Q: A leucine in a loop of the target, DNA polymerase III subunit delta from Halobacteria, touches the framework, CDR1 and CDR2 of the starting nanobody.

The target sequence is: MTQVTLAVAKELLDAAEQRATEIDVPMCIAVVDDGANLVAFRRMDGGLLGSVSIAQEKAYTAVALEDTTEALAEAARPDASLHGIQSDDGGRFVIYGGGIPITDGDVDGGAVVGAVGASSGTVEEDITVAQAGVDAFDA

The starting binder is: EVQLVESGGGLVQPGRSLTLSCAASGFTVREYLMGWYRQAPGKQRELVAAIVKRMIMYADSVKGRFTISRDNAKNSIYLQMNSLRPEDTALYYCAAHDLRDPDKMYWGQGTQVTVSS

Backbone model:
């Protein structure tokens, strides 16, 4: 099983930061391993203060869920099964997009080996940046 | 065929404990979002606790008193209910859906929990 080492995490951060620069949205970007432990974090100049923790929480949530935080957000909308969720114990789970798991292999058969979380833009911008990070894992 | 069968309900005194079980067939409990819901007479059904993969969530009203768990070998989930109160009296349902298909819910028939002197 391939691990998200520091060297790997730096490559993912570089790709995500490049995408954030291309879309002109300064980001906070976090990379976690398969235990949801932070491996590396980057705050671009202009990344929002509140996004420092949120980027990490998105990456943490994506590992725990083994899916995107956007999929969780869909389940938590007002007419869905998780409606009424206020918080978890510890406050580490977040229910909005921008957290994406990293898989070892193709999307159908890979185990989750870590995740990338991005925050400071719109949800769509956060997802775009996090996905660029994840895509660099298989590059 | 998907089936969810709850058990373990009953009459208990306030402050006591009860364990509910939900046995699933037709799917693997680890692959689905699994939840416990309850409905008191004249009230709407409400989420109590949910588990999906390594993520566990609770309603505020039960946090610290109830514990959801999953046994993959028995394809079952459980709800340990401690420090029961009269307001916990309800019909408790097990429910499941694929995280990517939240509009397609499977429901059990429910098990009654009554907390009274």
């Amino acid at each position: 099983m391939t691990q998200v080492t520091l060297a790997v995490a730096k490559e993912l951060l570089d790709a995500a930061e490049q995408r954030a620069t291309e879309i002109d949205v300064p980001m906070c970007i976090a990379v976690v391993d398969d235990g949801a432990n932070l491996v590396a974090f980057r705050r671009m100049d202009g990344g929002l203060l509140g996004s420092v923790s949120i980027a990490q929480e998105k990456a943490y949530t994506a590992v725990a869920l083994e899916d995107t935080t956007e999929a969780l957000a869909e389940a938590a909308r007002p007419d869905a099964s998780l409606h009424g969720i206020q918080s978890d114990d510890g406050g580490r789970f977040v229910i909005y997009g921008g957290g994406i798991p990293i898989t070892d292999g193709d999307v159908d058969g890979g185990a989750v080996v870590g995740a990338v979380g991005a925050s400071s833009g719109t949800v769509e911008e956060d997802i775009t940046v996090a996905q660029a990070g994840v895509d660099a894992f298989d590059a | 065929e998907v089936q969810l069968v709850e058990s373990g309900g009953g009459l208990v005194q306030p402050g006591r404990s009860l364990t509910l079980s939900c046995a699933a067939s037709g799917f693997t409990v680890r692959e689905y979002l699994m939840g416990w819901y309850r409905q008191a007479p004249g009230k709407q059904r409400e989420l109590v606790a949910a588990i999906v993969k390594r993520m566990i969530m609770y309603a505020d009203s039960v946090k610290g008193r109830f514990t959801i768990s999953r046994d993959n070998a028995k394809n079952s989930i459980y709800l340990q209910m401690n420090s029961l109160r009269p307001e916990d009296t309800a019909l408790y349902y097990c429910a499941a859906h694929d995280l990517r298909d939240p509009d397609k819910m499977y429901w059990g028939q429910g098990t009654q929990v009554t907390v009274s002197s």

What surrounds that leucine?

A: That is target L82, with each chain numbered sequentially rather than by an antibody scheme. Its stretch of the target also offers S81, I85 and the acidic D88, while another sets nonpolar A64 and L65 beside acidic E66 and D67. All structures and binding outcomes here are computed, not measured in a laboratory. Each candidate edits the best binder so far, the template, and is compared with it.

Q: True or false: R54→V would boost the binder's affinity for the target.

A: False; predicted affinity falls sharply. In CDR2, R54 hydrogen-bonds to the backbone of target D34 and V63, and lies against target A64, pairing backbone to backbone. With valine there is no reliable bound structure, perhaps partly because it lacks arginine's reach and polar tip.

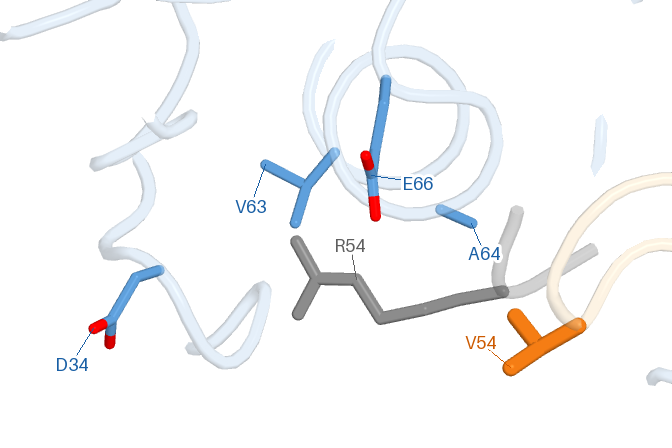
R54→V near target D34, V63, A64 and E66, with the old side chain gray, the new one orange and target residues blue. Throughout, dashed lines are the polar contacts of just the one model drawn; a bond that most other predictions lack is treated as absent in the text.

Q: Say what Y58→S does to the interaction with the target.

A: Nothing notable; the modelled interaction holds. Y58 in CDR2 only grazes target I85, whereas serine hydrogen-bonds to target D88, and binder M55 gains packing on target T61 and L65. The extra contacts bring no clear benefit, so the template stays.

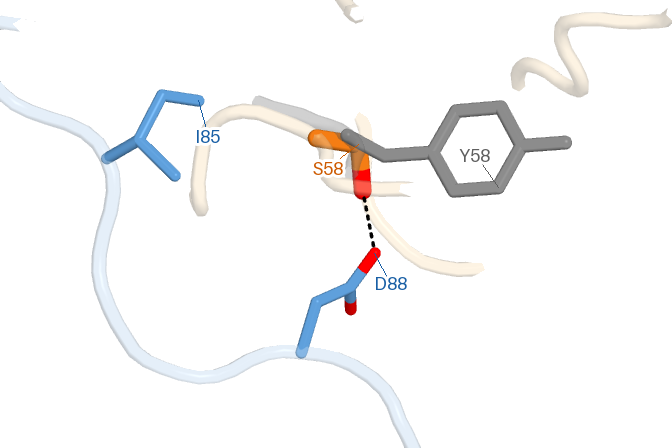
Y58→S beside target I85 and D88.

Q: Would the binder bind better or worse after M57→H?

A: Better, by prediction, and this becomes the template. Histidine keeps this CDR2 position against target L82 and I85, extends the packing to G84 and D88, and hydrogen-bonds to D88 and the H83 backbone. A ring that both packs and bonds seems to suit this partly polar patch, although binder L47 loses its packing.

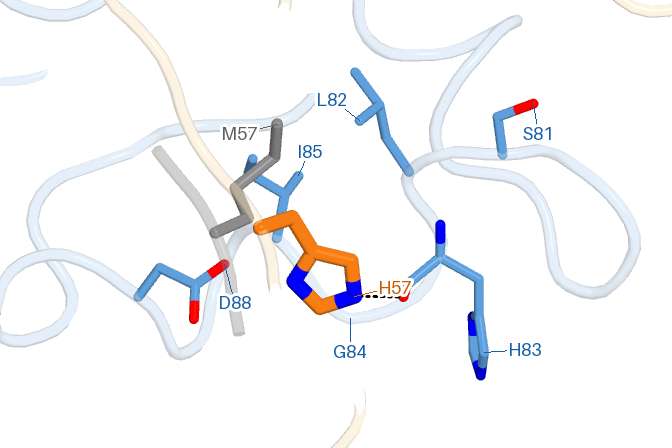
M57→H among target L82, H83, G84, I85 and D88.

Q: Does L33→R/L99→D reduce the binder's affinity?

A: Yes, it greatly reduces the expected affinity. L33 in CDR1 rests on target S81 and L82, and L99 in CDR3 on target L65 and D67. The candidate has no convincing placement. Putting charges against the target's leucines is probably costly, but neither edit can be blamed alone.

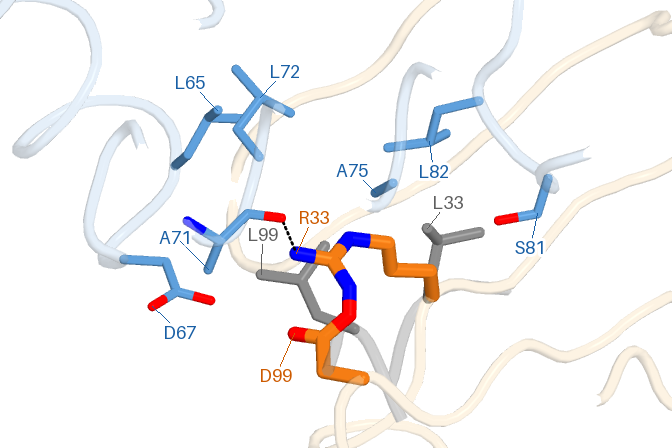
L33→R/L99→D with target L65, D67, S81 and L82.

Q: True or false: H57→Y would boost affinity.

A: False; computed affinity drops steeply. Binder H57 hydrogen-bonds to target D88 and the H83 backbone, and with tyrosine no dependable complex emerges. The larger ring may be unable to reproduce that geometry.

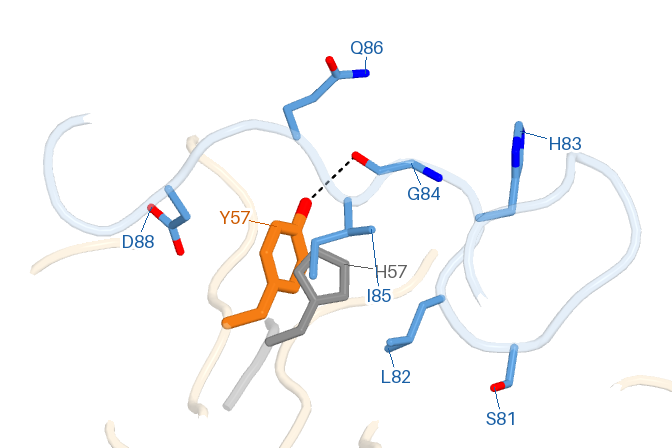
H57→Y near target L82, H83, I85 and D88.

Q: Say what H57→F does to the interaction.

A: It loosens the predicted interaction. Phenylalanine still touches target L82 and I85, much as methionine does, but cannot hydrogen-bond to H83 or D88. This suggests that histidine's nitrogens supply something an aromatic ring alone cannot, and H57 stays.

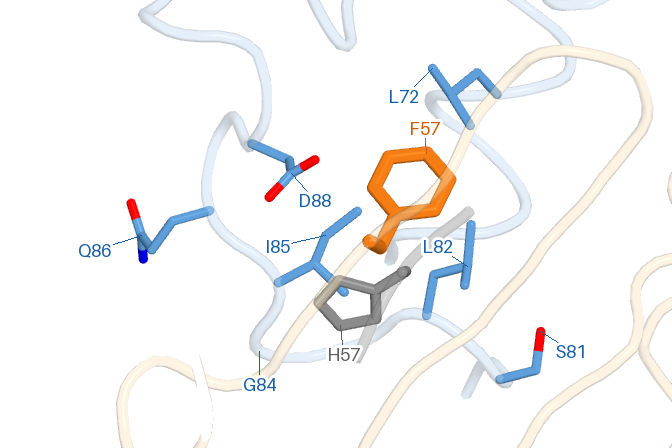
H57→F near target L82, G84, I85 and D88.

Q: Would binding be better or worse after L33→N/I56→L?

A: Far worse, the prediction says, with no trustworthy bound arrangement. Binder L33 covers target S81 and L82, while I56 in CDR2 hardly reaches target D88. A polar amide against L82 is a plausible cause, though the edits are not separated.

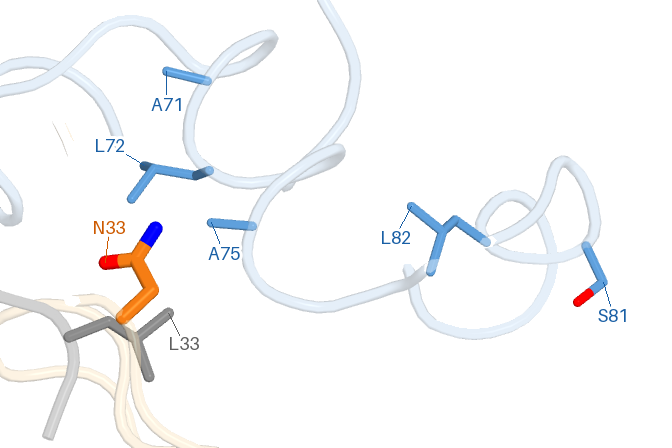
L33→N beside target A75, S81 and L82.

Q: Does L33→V/Y58→F reduce affinity?

A: No, it raises predicted affinity, and both edits enter the template. V33 keeps target L82 but lets go of S81; F58, like the tyrosine, has no lasting contact. Binder L99 gains target A71 and L72, and binder P102 gains target E74, while some other contacts with target S81 and D88 disappear. The smaller valine may let CDR3 settle differently, but the credit belongs to the pair.

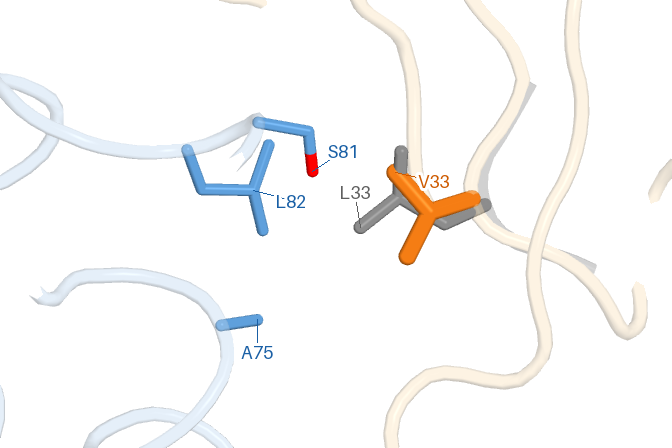
L33→V beside target A75, S81 and L82.

Q: True or false: A50→M/H97→T would boost affinity.

A: False; modelled affinity goes far down. In CDR2, A50 only brushes target L82, whereas methionine presses on L82 and I85. In CDR3, threonine keeps a hydrogen bond to target S81 and adds packing. However, binder H57 loses its hold on target H83 and G84, so the new contacts may come at the expense of better ones.

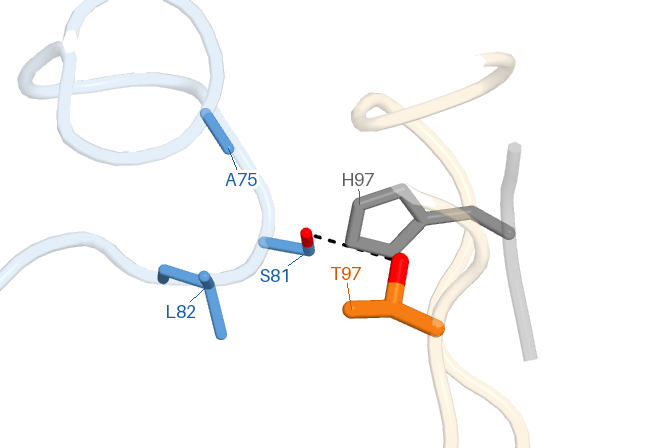
H97→T with target A75, S81 and L82.

Q: Say what H57→Y does to the interaction in the current template.

A: It loosens the computed interaction. This time tyrosine does settle against target G84, I85 and D88, but without histidine's hydrogen bonds to H83 and D88. Packing survives and the candidate still falls behind, which points to the value of those bonds.

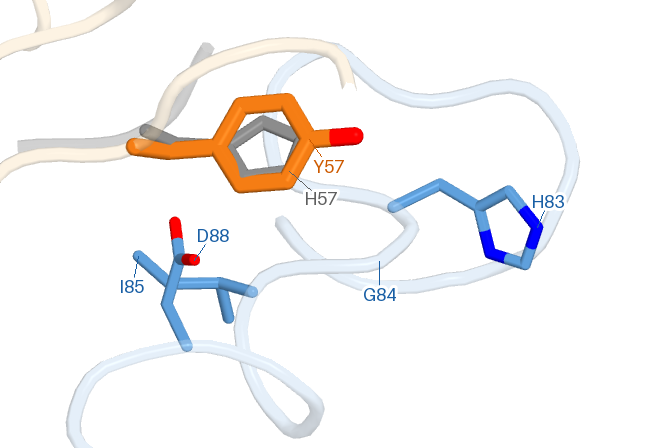
H57→Y among target H83, G84, I85 and D88.

Q: Would the binder do better or worse with L99→N/D103→S?

A: Much worse, with no credible complex predicted. In the template's CDR3, L99 spans target L65, D67, A71 and L72, and D103 forms a salt bridge with target R77. The pair removes a nonpolar side chain and a charge together, and either loss could matter.

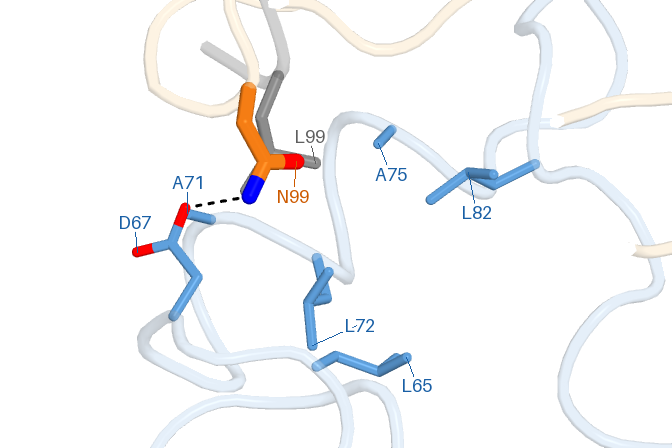
L99→N near target L65, D67, A71 and L72.

Q: Does R54→I/I56→Q reduce affinity?

A: Yes, it is expected to. I54 still touches target A64 but loses the hydrogen bonds to the D34 and A64 backbones, along with the salt bridge R54 makes to target E66 in this template. Binder Q56 remains marginal, so the missing arginine is the likelier cause.

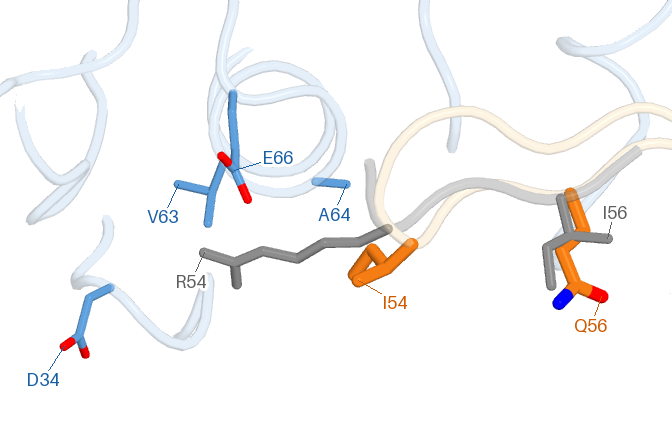
R54→I/I56→Q with target D34, V63, A64 and E66.

Q: True or false: H97→F/R100→S would boost affinity.

A: False; predicted affinity goes down. F97 trades a hydrogen bond to target S81 for packing on A75, S81 and L82. Also in CDR3, S100 gives up arginine's salt bridge with target D67 and its contact with A71, and binder L99 loses some packing. The added nonpolar surface apparently cannot repay these losses.

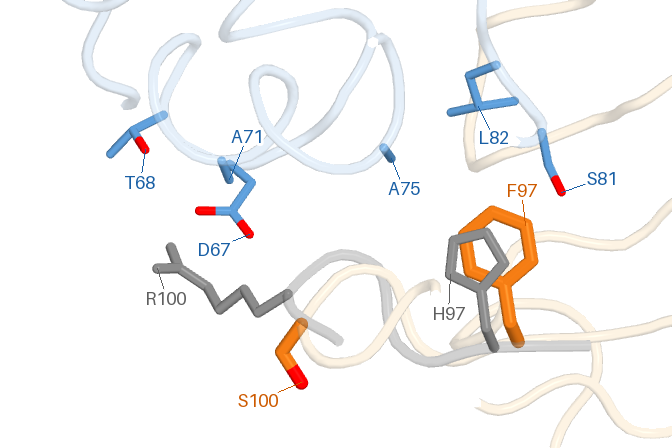
H97→F/R100→S near target D67, A71, A75, S81 and L82.

Q: Say what V52→L/K53→G does to the interaction.

A: It loosens the modelled interaction severely, leaving no well-defined complex. Both original CDR2 residues lean on target L65, and K53 pairs with the charge of target E66. Glycine removes that pairing and may make the loop floppier, while leucine may crowd the site.

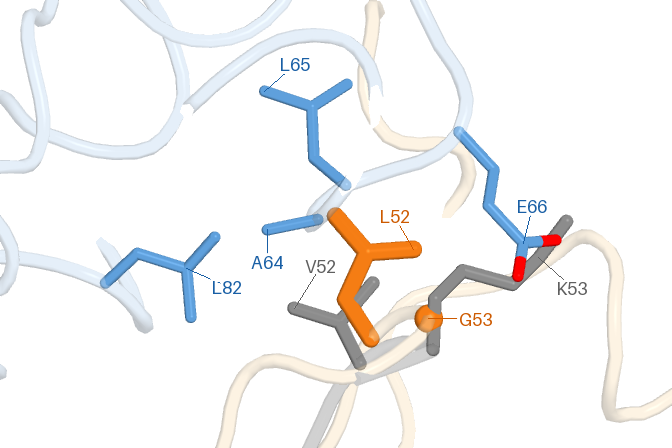
V52→L/K53→G beside target A64, L65 and E66.

Q: Would binding be better or worse after V33→I/R54→Y?

A: Far worse in the prediction, which finds no secure placement. Binder V33 sits on target L82, and R54 engages target D34, A64 and E66. The result fits the other losses of that arginine, although isoleucine may contribute.

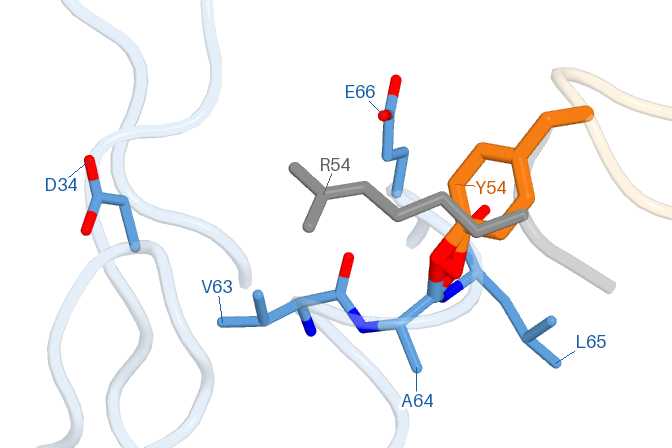
R54→Y near target D34, A64 and E66.

Q: Does L99→V reduce affinity?

A: No, it leaves computed affinity about as is, and the template keeps leucine. L99 lies against target L65, D67, A71 and L72, while the shorter valine only skims that area. Close packing here therefore seems dispensable, at least when the side chain stays nonpolar.

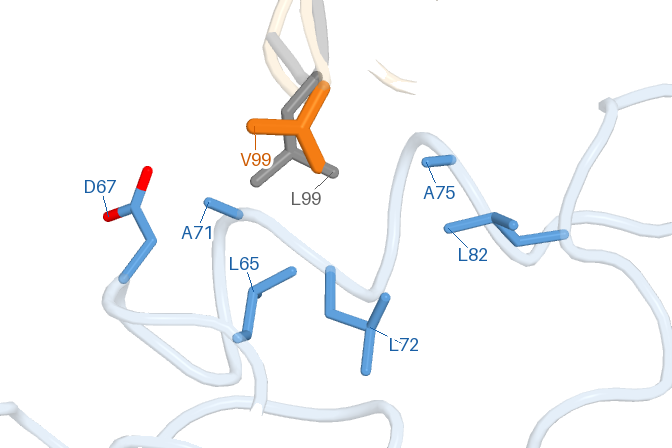
L99→V with target L65, D67, A71, L72 and A75.

Q: True or false: I56→K/D98→R would boost affinity.

A: True, predicted affinity goes up, and both edits are kept. K56 only grazes target D88 and F93, and position 98 in CDR3 has no persistent contact before or after. Binder H57 regains target L82, while binder D103 comes near the like-charged target E74. These contacts do not clearly explain the gain; added positive charge may suit the acidic target at longer range.

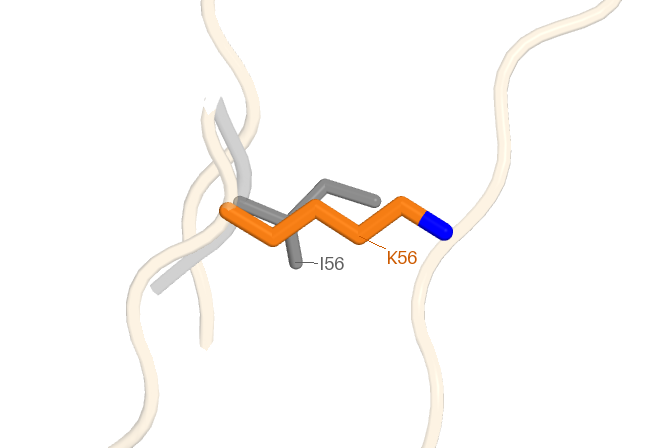
I56→K, with no target residue close enough to be drawn.

Q: Which design comes out best overall?

A: The one carrying L33→V/I56→K/M57→H/Y58→F/D98→R, which is predicted to bind far better than the start, with a confidently modelled interface.

Its sequence is: EVQLVESGGGLVQPGRSLTLSCAASGFTVREYVMGWYRQAPGKQRELVAAIVKRMKHFADSVKGRFTISRDNAKNSIYLQMNSLRPEDTALYYCAAHRLRDPDKMYWGQGTQVTVSS

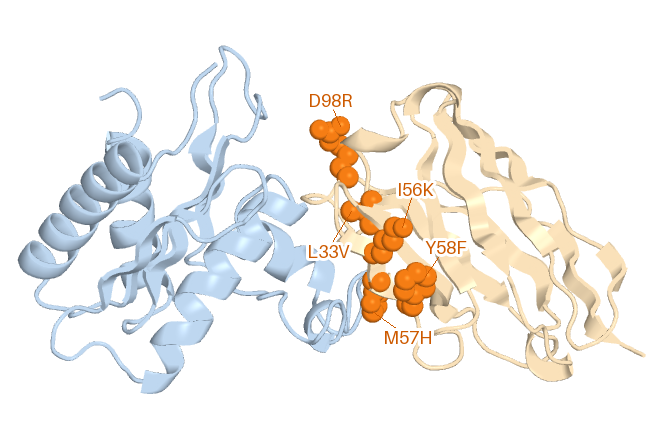
The whole final complex, with the target pale blue, the binder pale orange and side chains that differ from the start as orange spheres.

Q: What does this target want from a binder?

A: The predictions favor nonpolar packing edged with well-placed polar groups. The clearest cases are in the binder's CDR2: histidine at 57, bonding to target H83 and D88, and arginine at 54, reaching target D34, A64 and E66. Paired edits suggest, less directly, keeping binder K53 and R100 opposite target E66 and D67, H97 at target S81, a modest nonpolar residue at 33 against target L82, and leucine or valine at 99. Extra positive charge at the binder's periphery may help.

They disfavor phenylalanine or tyrosine at binder position 57 and uncharged replacements at 54. With the same caution about pairs, they also argue against polar residues at 33 and 99, and against added bulk at 50 that may disturb H57.